Our target is an HD domain-containing protein from Paracholeplasma, or possibly one domain of it. The site spans several helices and loops, mixing charged side chains with aromatic and aliphatic patches.

Here is the target sequence: MINQIETFLIRQFEDDSHRLKHIYGVRSVAVELAQIHHANVYEVEVASLLHDVMKNASYEAQLDMIKDPVVIDYFKDVPVAYHAAAGYYYAKDNLGITNPTILEAIFYHMWGKIDMSLETMIVCVSDFCEPNRIYPKAKEIYKLAKVDIELAFIEAIGSTIDYLRKHGVEPFKDQLKIYEYYTKKKGLV

We start from this helical minibinder of 63 residues: MSLLDAIDRAVRRARTAEEISRLYNLLDGALDRVMDDRGEDFDLPAYYRLMRRIREKHARFRR

Predicted structure:
Amino acid sequence: MINQIETFLIRQFEDDSHRLKHIYGVRSVAVELAQIHHANVYEVEVASLLHDVMKNASYEAQLDMIKDPVVIDYFKDVPVAYHAAAGYYYAKDNLGITNPTILEAIFYHMWGKIDMSLETMIVCVSDFCEPNRIYPKAKEIYKLAKVDIELAFIEAIGSTIDYLRKHGVEPFKDQLKIYEYYTKKKGLV
Amino acid sequence: MSLLDAIDRAVRRARTAEEISRLYNLLDGALDRVMDDRGEDFDLPAYYRLMRRIREKHARFRR
């Protein structure tokens, strides 16, 4: 399966080396963090390789892949999330992936979900801190992730919330709910 | 003229779902590059406003 995914990604992103570098950066960090935290390495490797599979697809192709009008309507005010939803349906319907952990990590890779798997959390954090993210907070979170994955996730989503608000954008409701949930669970509020 | 201003003009001129779909990808790609370094000034409110216009116009063509 992984060789087939890599072959597809190389063709899909042959004219976008920046995206391909990001995808392989996420895979590299996710595998490392899965080894450190005793998560399923195969699941994070597949999910990280596929998390952006629909990223450069046209908007129409993303909507056609999702098909479900409930999902489309849910993300109508945050269309940046459509690639994650489309990636989920691509993995399920076109690649025949039935592993629920892999599918969860693809769908929720941008900001997680309440009571997510360890593998989903690892993919979220890896997407934030992979080596091509050059700002200092990403490097700080990478170091933290090797010690405390849940705190790294909290810091990553909190940093994104702060960035959006600093630049005049209110974060999507799910980002706020997930951040609040995990900060309370960790005892930080 | 900024990239977002150029995209805004192109959205107003677009006559097909395919044209709008390509403009979505250009706009989304601009955000992606900002996310790598966060040190670049980027007009996020304009980005979200344009994404809304793209979604609305695309829906009209798809009907």
């Amino acid at each position: 399966m992984i060789n087939q995914i890599e072959t597809f990604l190389i063709r899909q992103f042959e004219d976008d080396s920046h995206r391909l570098k990001h995808i392989y950066g996420v895979r590299s960090v996710a595998v490392e963090l899965a080894q450190i935290h005793h998560a399923n390495v195969y699941e994070v490797e597949v999910a990280s390789l596929l998390h952006d599979v629909m990223k450069n697809a046209s908007y129409e192709a993303q909507l056609d892949m999702i098909k479900d009008p409930v999902v489309i309507d849910y993300f109508k005010d945050v269309p940046v999330a459509y690639h994650a939803a489309a990636g989920y349906y691509y993995a399920k319907d076109n690649l025949g992936i039935t592993n629920p952990t892999i599918l969860e990590a693809i769908f929720y890779h941008m900001w997680g979900k309440i009571d997510m798997s360890l593998e989903t959390m690892i993919v979220c954090v890896s997407d934030f801190c992979e080596p091509n993210r050059i700002y200092p907070k990403a490097k700080e979170i990478y170091k933290l992730a090797k010690v405390d994955i849940e705190l790294a996730f909290i810091e990553a989503i909190g940093s994104t919330i702060d960035y959006l608000r600093k630049h005049g954008v209110e974060p999507f409701k799910d980002q706020l709910k997930i951040y609040e949930y995990y900060t309370k669970k960790k005892g930080l509020v | 003229m900024s990239l977002l201003d150029a995209i805004d003009r192109a959205v107003r001129r677009a006559r097909t779902a395919e044209e709008i779909s390509r403009l979505y990808n250009l706009l989304d790609g601009a955000l992606d590059r900002v996310m790598d370094d966060r040190g670049e000034d980027f007009d996020l409110p304009a980005y979200y406003r344009l994404m809304r216009r793209i979604r609305e116009k695309h829906a009209r063509f798809r009907r």

All structures and outcomes here are computed predictions, unconfirmed by experiment. Each round makes substitutions in the best binder so far, which we call the template, and is judged against it.

## Round 1: L31E/F42T

We begin with L31E/F42T. The binder's L31, in helix 2, only grazes target V80, while its loop residue F42 has no lasting contact. Predicted affinity turns out far lower, and the binder can no longer be placed with confidence. Putting a charge near valine may be costly, or losing two hydrophobic side chains may unsettle the binder's fold.

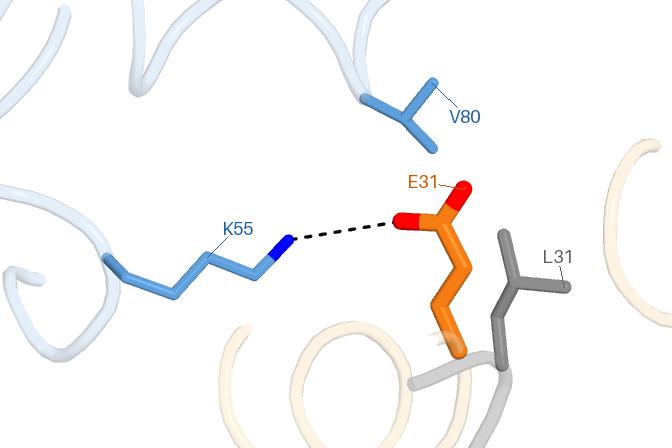
L31E near target K55 and V80, with the old side chain gray, the new one orange and target residues blue. In every panel, a dashed line is a polar contact in that particular model; the text follows the consensus of the predictions, so the two can differ.

## Round 2: R38P/L44W

The binder's loop residue R38 lies against target F128, Y135 and Y163 and hydrogen-bonds to S159 and T160. Its L44, in helix 3, meets target Y163, H167 and V169. If we make R38P/L44W, the binder is expected to bind worse. Proline keeps only the two tyrosines, while tryptophan trades target V169 for L164 and hydrogen-bonds to Y163. These contacts, and a new salt bridge from binder E40 to target K166, apparently cannot replace what is lost.

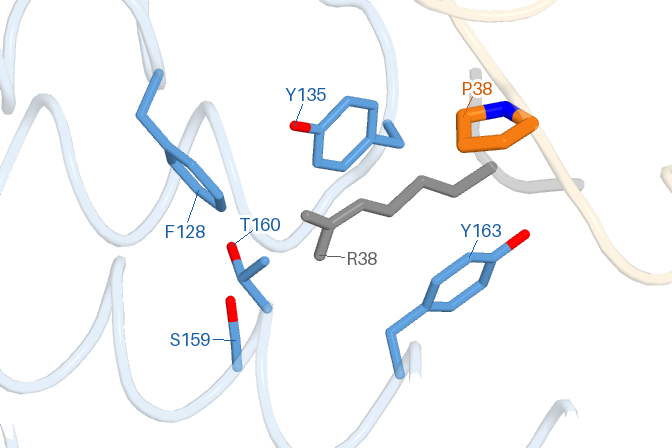
R38P among target F128, Y135, S159, T160 and Y163.

## Round 3: S21R/R55E

Binder S21 hydrogen-bonds to the backbone of target Y59 and E60. Binder R55, in helix 3, rests on target Y59 and K76, bonds to the K76 backbone and pairs with D77. With S21R/R55E installed, the prediction is a far inferior binder, with no reliable placement. Glutamate may repel target D77, and arginine may be too bulky for the serine's spot.

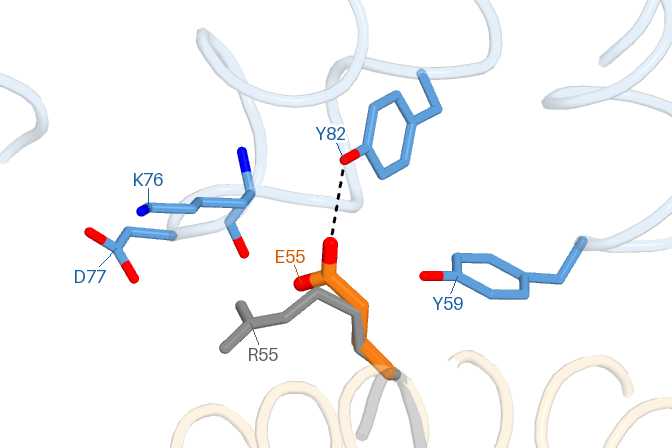
R55E beside target Y59, K76, D77 and Y82.

## Round 4: D36P/Y48L

Binder D36, late in helix 2, contacts target H18, pairs with R133 and shares a backbone hydrogen bond with I134, though it sits near the like-charged E130. Binder Y48 leans on target V169. After D36P/Y48L, modelled affinity is much lower, and no convincing complex emerges. Proline lacks an amide hydrogen and may distort the helix, but we cannot separate that from losing the tyrosine.

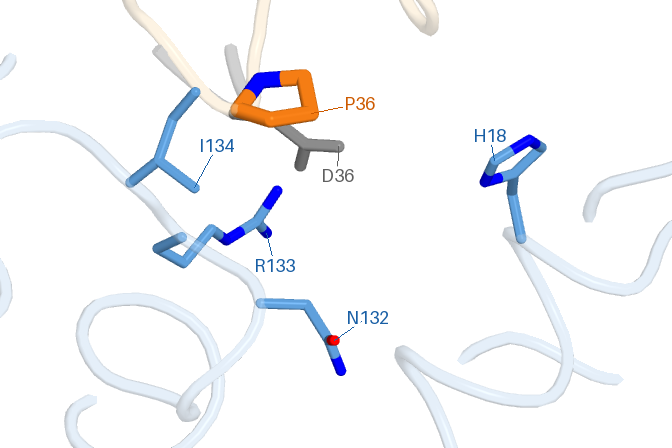
D36P beside target H18, N132, R133 and I134.

## Round 5: E18A

Next comes E18A, at a helix 2 position with no persistent target contact. The computed verdict is neutral, so the template stays. Alanine does not engage the target either, which probably explains the indifference, although a salt bridge appears between binder E40 and target K166.

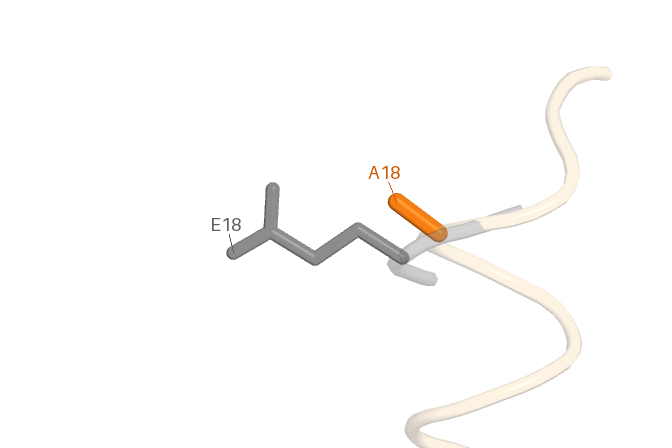
E18A, with no target residue near enough to draw.

## Round 6: N25I/R38I

Binder N25 hydrogen-bonds to the backbone of target A57, and binder R38 occupies the aromatic patch we saw earlier. Following N25I/R38I, predicted affinity turns out lower, and the binding arrangement becomes uncertain. Isoleucine side chains cannot form hydrogen bonds, so the loss of polar anchoring at either position is a plausible cause.

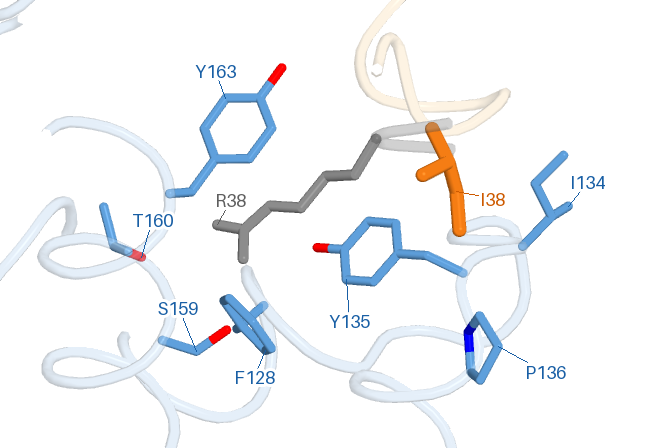
R38I among target F128, Y135, S159, T160 and Y163.

## Round 7: R33A/R62N

Binder R33 just brushes target H18, while binder R62, in the tail, forms a salt bridge with target D64. If R33A/R62N is made, we predict worse binding. Neither replacement holds on to the target, and binder N25 loses its bond to target A57. Removing a charge partner for target D64 may contribute.

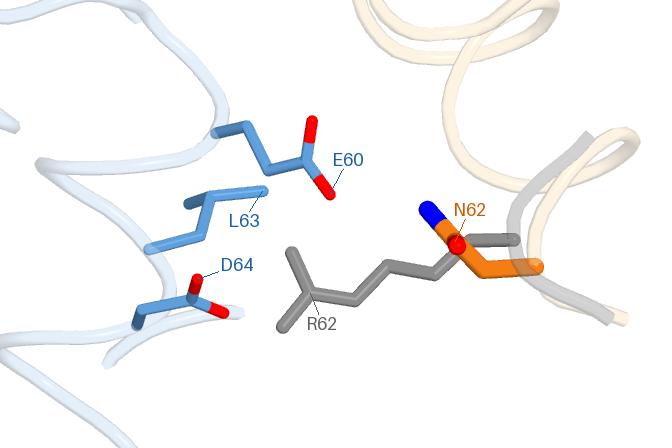
R62N near target E60, L63 and D64.

## Round 8: D28E/D36Q/R38Y

Binder D28 pairs with target K55, binder D36 with target R133, and binder R38 spans the aromatic patch. With D28E/D36Q/R38Y installed, the modelled binder proves inferior. Glutamate preserves its salt bridge, but glutamine only skims target R133, I134 and Y135, and tyrosine retains just Y135. Losing the arginine's network is a likely cause, though it is not isolated here.

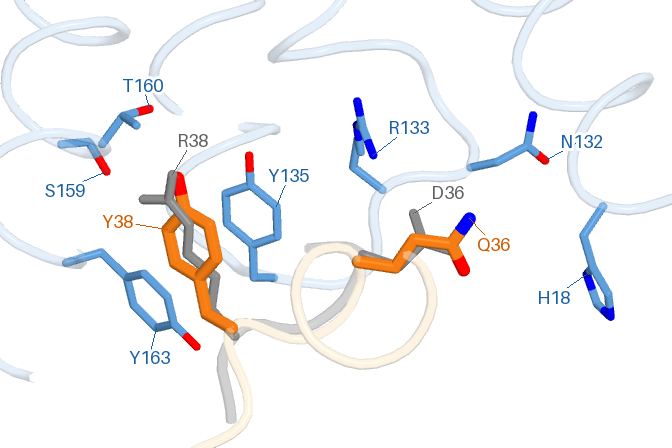
R38Y and D36Q near target H18, R133, Y135, T160 and Y163.

## Round 9: D36A/E40D

Binder D36 again starts beside target H18, E130, R133 and I134, while the binder's loop residue E40 has no regular partner. After D36A/E40D, predicted affinity is higher, and this becomes our template. Alanine makes only glancing contact, but binder D40 pairs with target K166 and hydrogen-bonds to H167. Binder Y24 and M35 also settle against target Q62 and Y163, respectively. The new contacts, perhaps with less repulsion from target E130, seem to outweigh those surrendered.

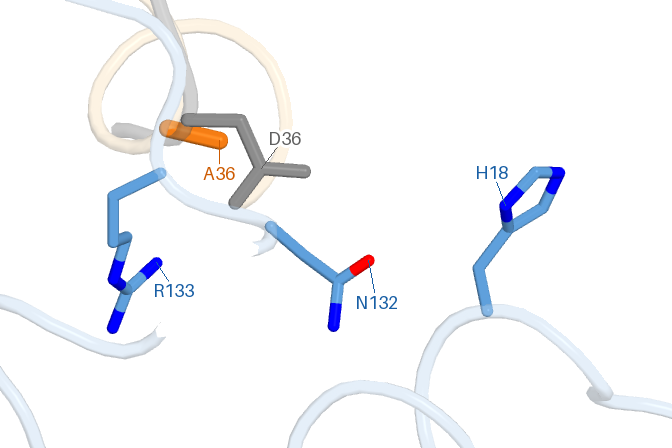
D36A beside target H18, N132 and R133.

## Round 10: L44I

Now consider L44I. In this template, the leucine touches target Y163 and H167. The computed verdict is a gain, and we carry it forward. Isoleucine keeps both contacts and adds target V169, while binder M35 reaches target L164 and binder D32 lies against target K55. Binder Y24 stops resting on target Q62. This substitution stands alone, suggesting that branching nearer the backbone suits this hydrophobic surface.

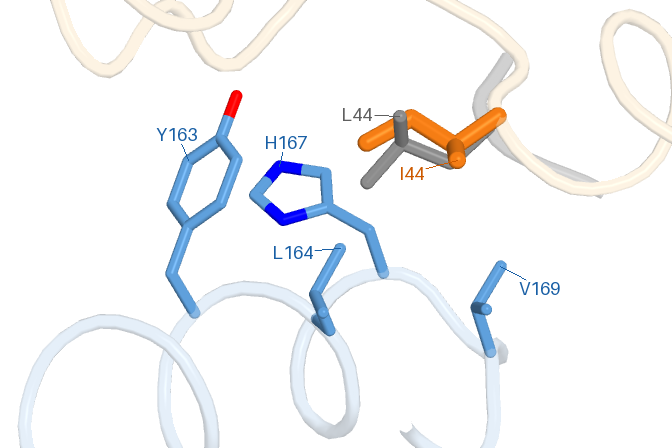
L44I against target Y163, L164, H167 and V169.

## Round 11: A17S/G39A

Binder A17, in helix 2, hardly reaches target E60, and the backbone of binder G39 hydrogen-bonds to target Y163. Expected affinity following A17S/G39A turns out lower. Serine gains a hydrogen bond to target E60 and alanine keeps the backbone bond, so the contacts do not explain it. Perhaps the binder's loop needs glycine's conformational freedom.

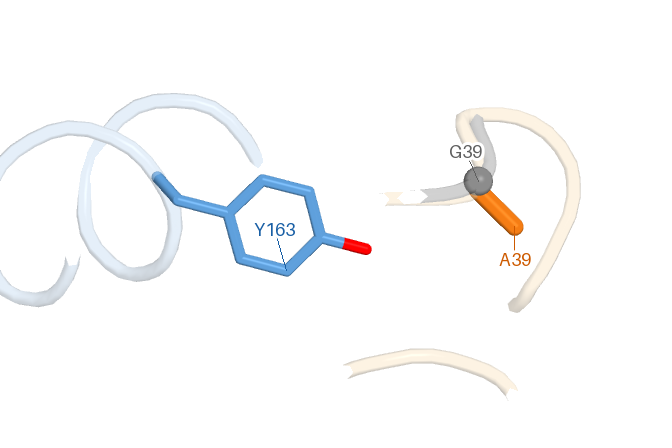
G39A beside target Y163.

## Round 12: A17S/L31F

Binder A17 and L31 lightly touch target E60 and V80, respectively. If we make A17S/L31F, the binder is predicted to bind better, and both substitutions join the template. Serine again hydrogen-bonds to target E60, and phenylalanine sits against V80. The larger ring plausibly fills space that leucine leaves open, though neither substitution is tested alone.

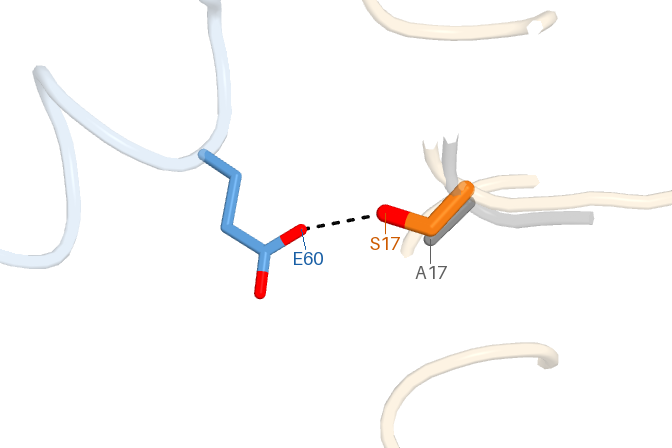
A17S beside target E60.

## Round 13: S17G/F31N

We stay with binder S17 and F31, which hold target E60 and V80. With S17G/F31N installed, the design proves inferior in the prediction. Both contacts disappear, presumably because glycine has no hydroxyl and asparagine is too small and polar to cover valine. Both are also poor helix formers.

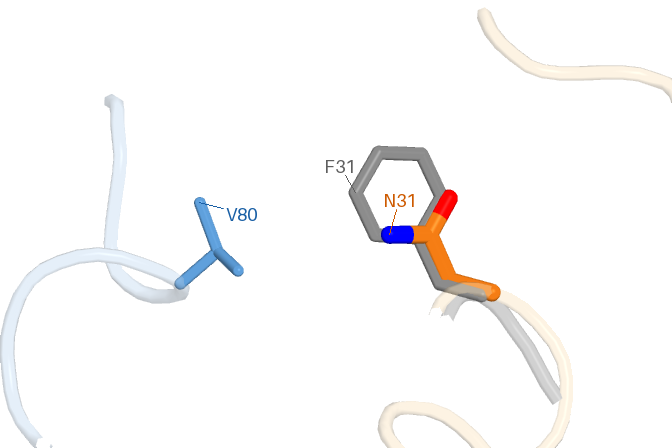
F31N beside target V80.

## Round 14: M35D/Y48L

Binder M35, in helix 2, nestles against target Y163 and L164, and binder Y48, in helix 3, against target V169. After M35D/Y48L, computed affinity is far lower. Leucine still reaches V169, but aspartate merely grazes target Y135 and Y163. Despite some new contacts elsewhere, binder D40 loses its bond to target H167 and binder D32 its close fit against target K55. A charge on a hydrophobic patch is the main suspect, although Y48L has now featured in two large predicted losses.

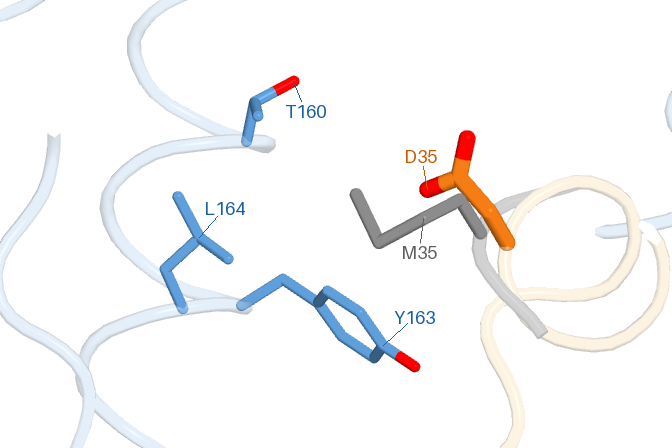
M35D near target T160, Y163 and L164.

## Round 15: E18A/D37S/R62P

We turn to E18A/D37S/R62P. Binder E18 has no stable contact, and D37 only brushes target I134 and Y135. Binder R62 now pairs with target E60 and D64. The predicted verdict is a gain, and all three are kept. Alanine and serine leave the contacts much as before, while proline has none, and binder R63 takes over the salt bridge to target D64. That handover may cushion the arginine's removal, but the contacts do not clearly explain the improvement.

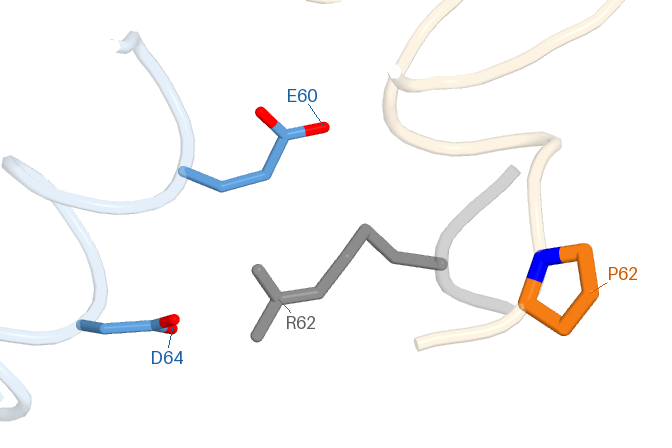
R62P near target E60 and D64.

## What this target wants

The best design overall carries A17S/E18A/L31F/D36A/D37S/E40D/L44I/R62P. It is predicted to bind far better than the start, with a confidently modelled interface.

Here is its sequence: MSLLDAIDRAVRRARTSAEISRLYNLLDGAFDRVMASRGDDFDIPAYYRLMRRIREKHARFPR

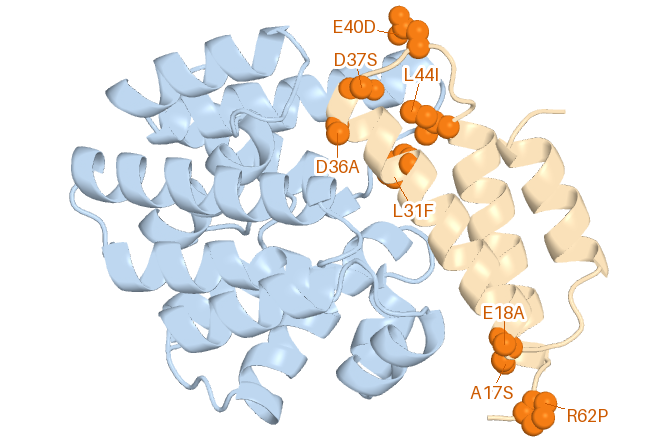
The final complex, with the target pale blue, the binder pale orange and side chains that differ from the start as orange spheres.

The predictions favor a hydrophobic center, with binder F31 on target V80, binder M35 on target Y163 and L164, and binder I44 across target Y163, L164, H167 and V169. Only the isoleucine's benefit is isolated. In the binder's loop, they favor arginine at 38 for the target's aromatic patch and T160, glycine at 39, and a short acid at 40 facing target K166 and H167.

Around that center, the favored design matches polar partners. Small hydroxyls at binder 17 and 21 meet target E60, acids at binder 28 and 32 meet target K55, and arginines at binder 55 and in the tail meet target D77 and D64, respectively.

The warnings all come from combined substitutions, so they are tentative. On the binder, the predictions argue against polar or charged residues at 31 and 35, replacing R38 or G39, proline at 36, leucine at 48, and a bulky residue at 21 together with an acid at 55.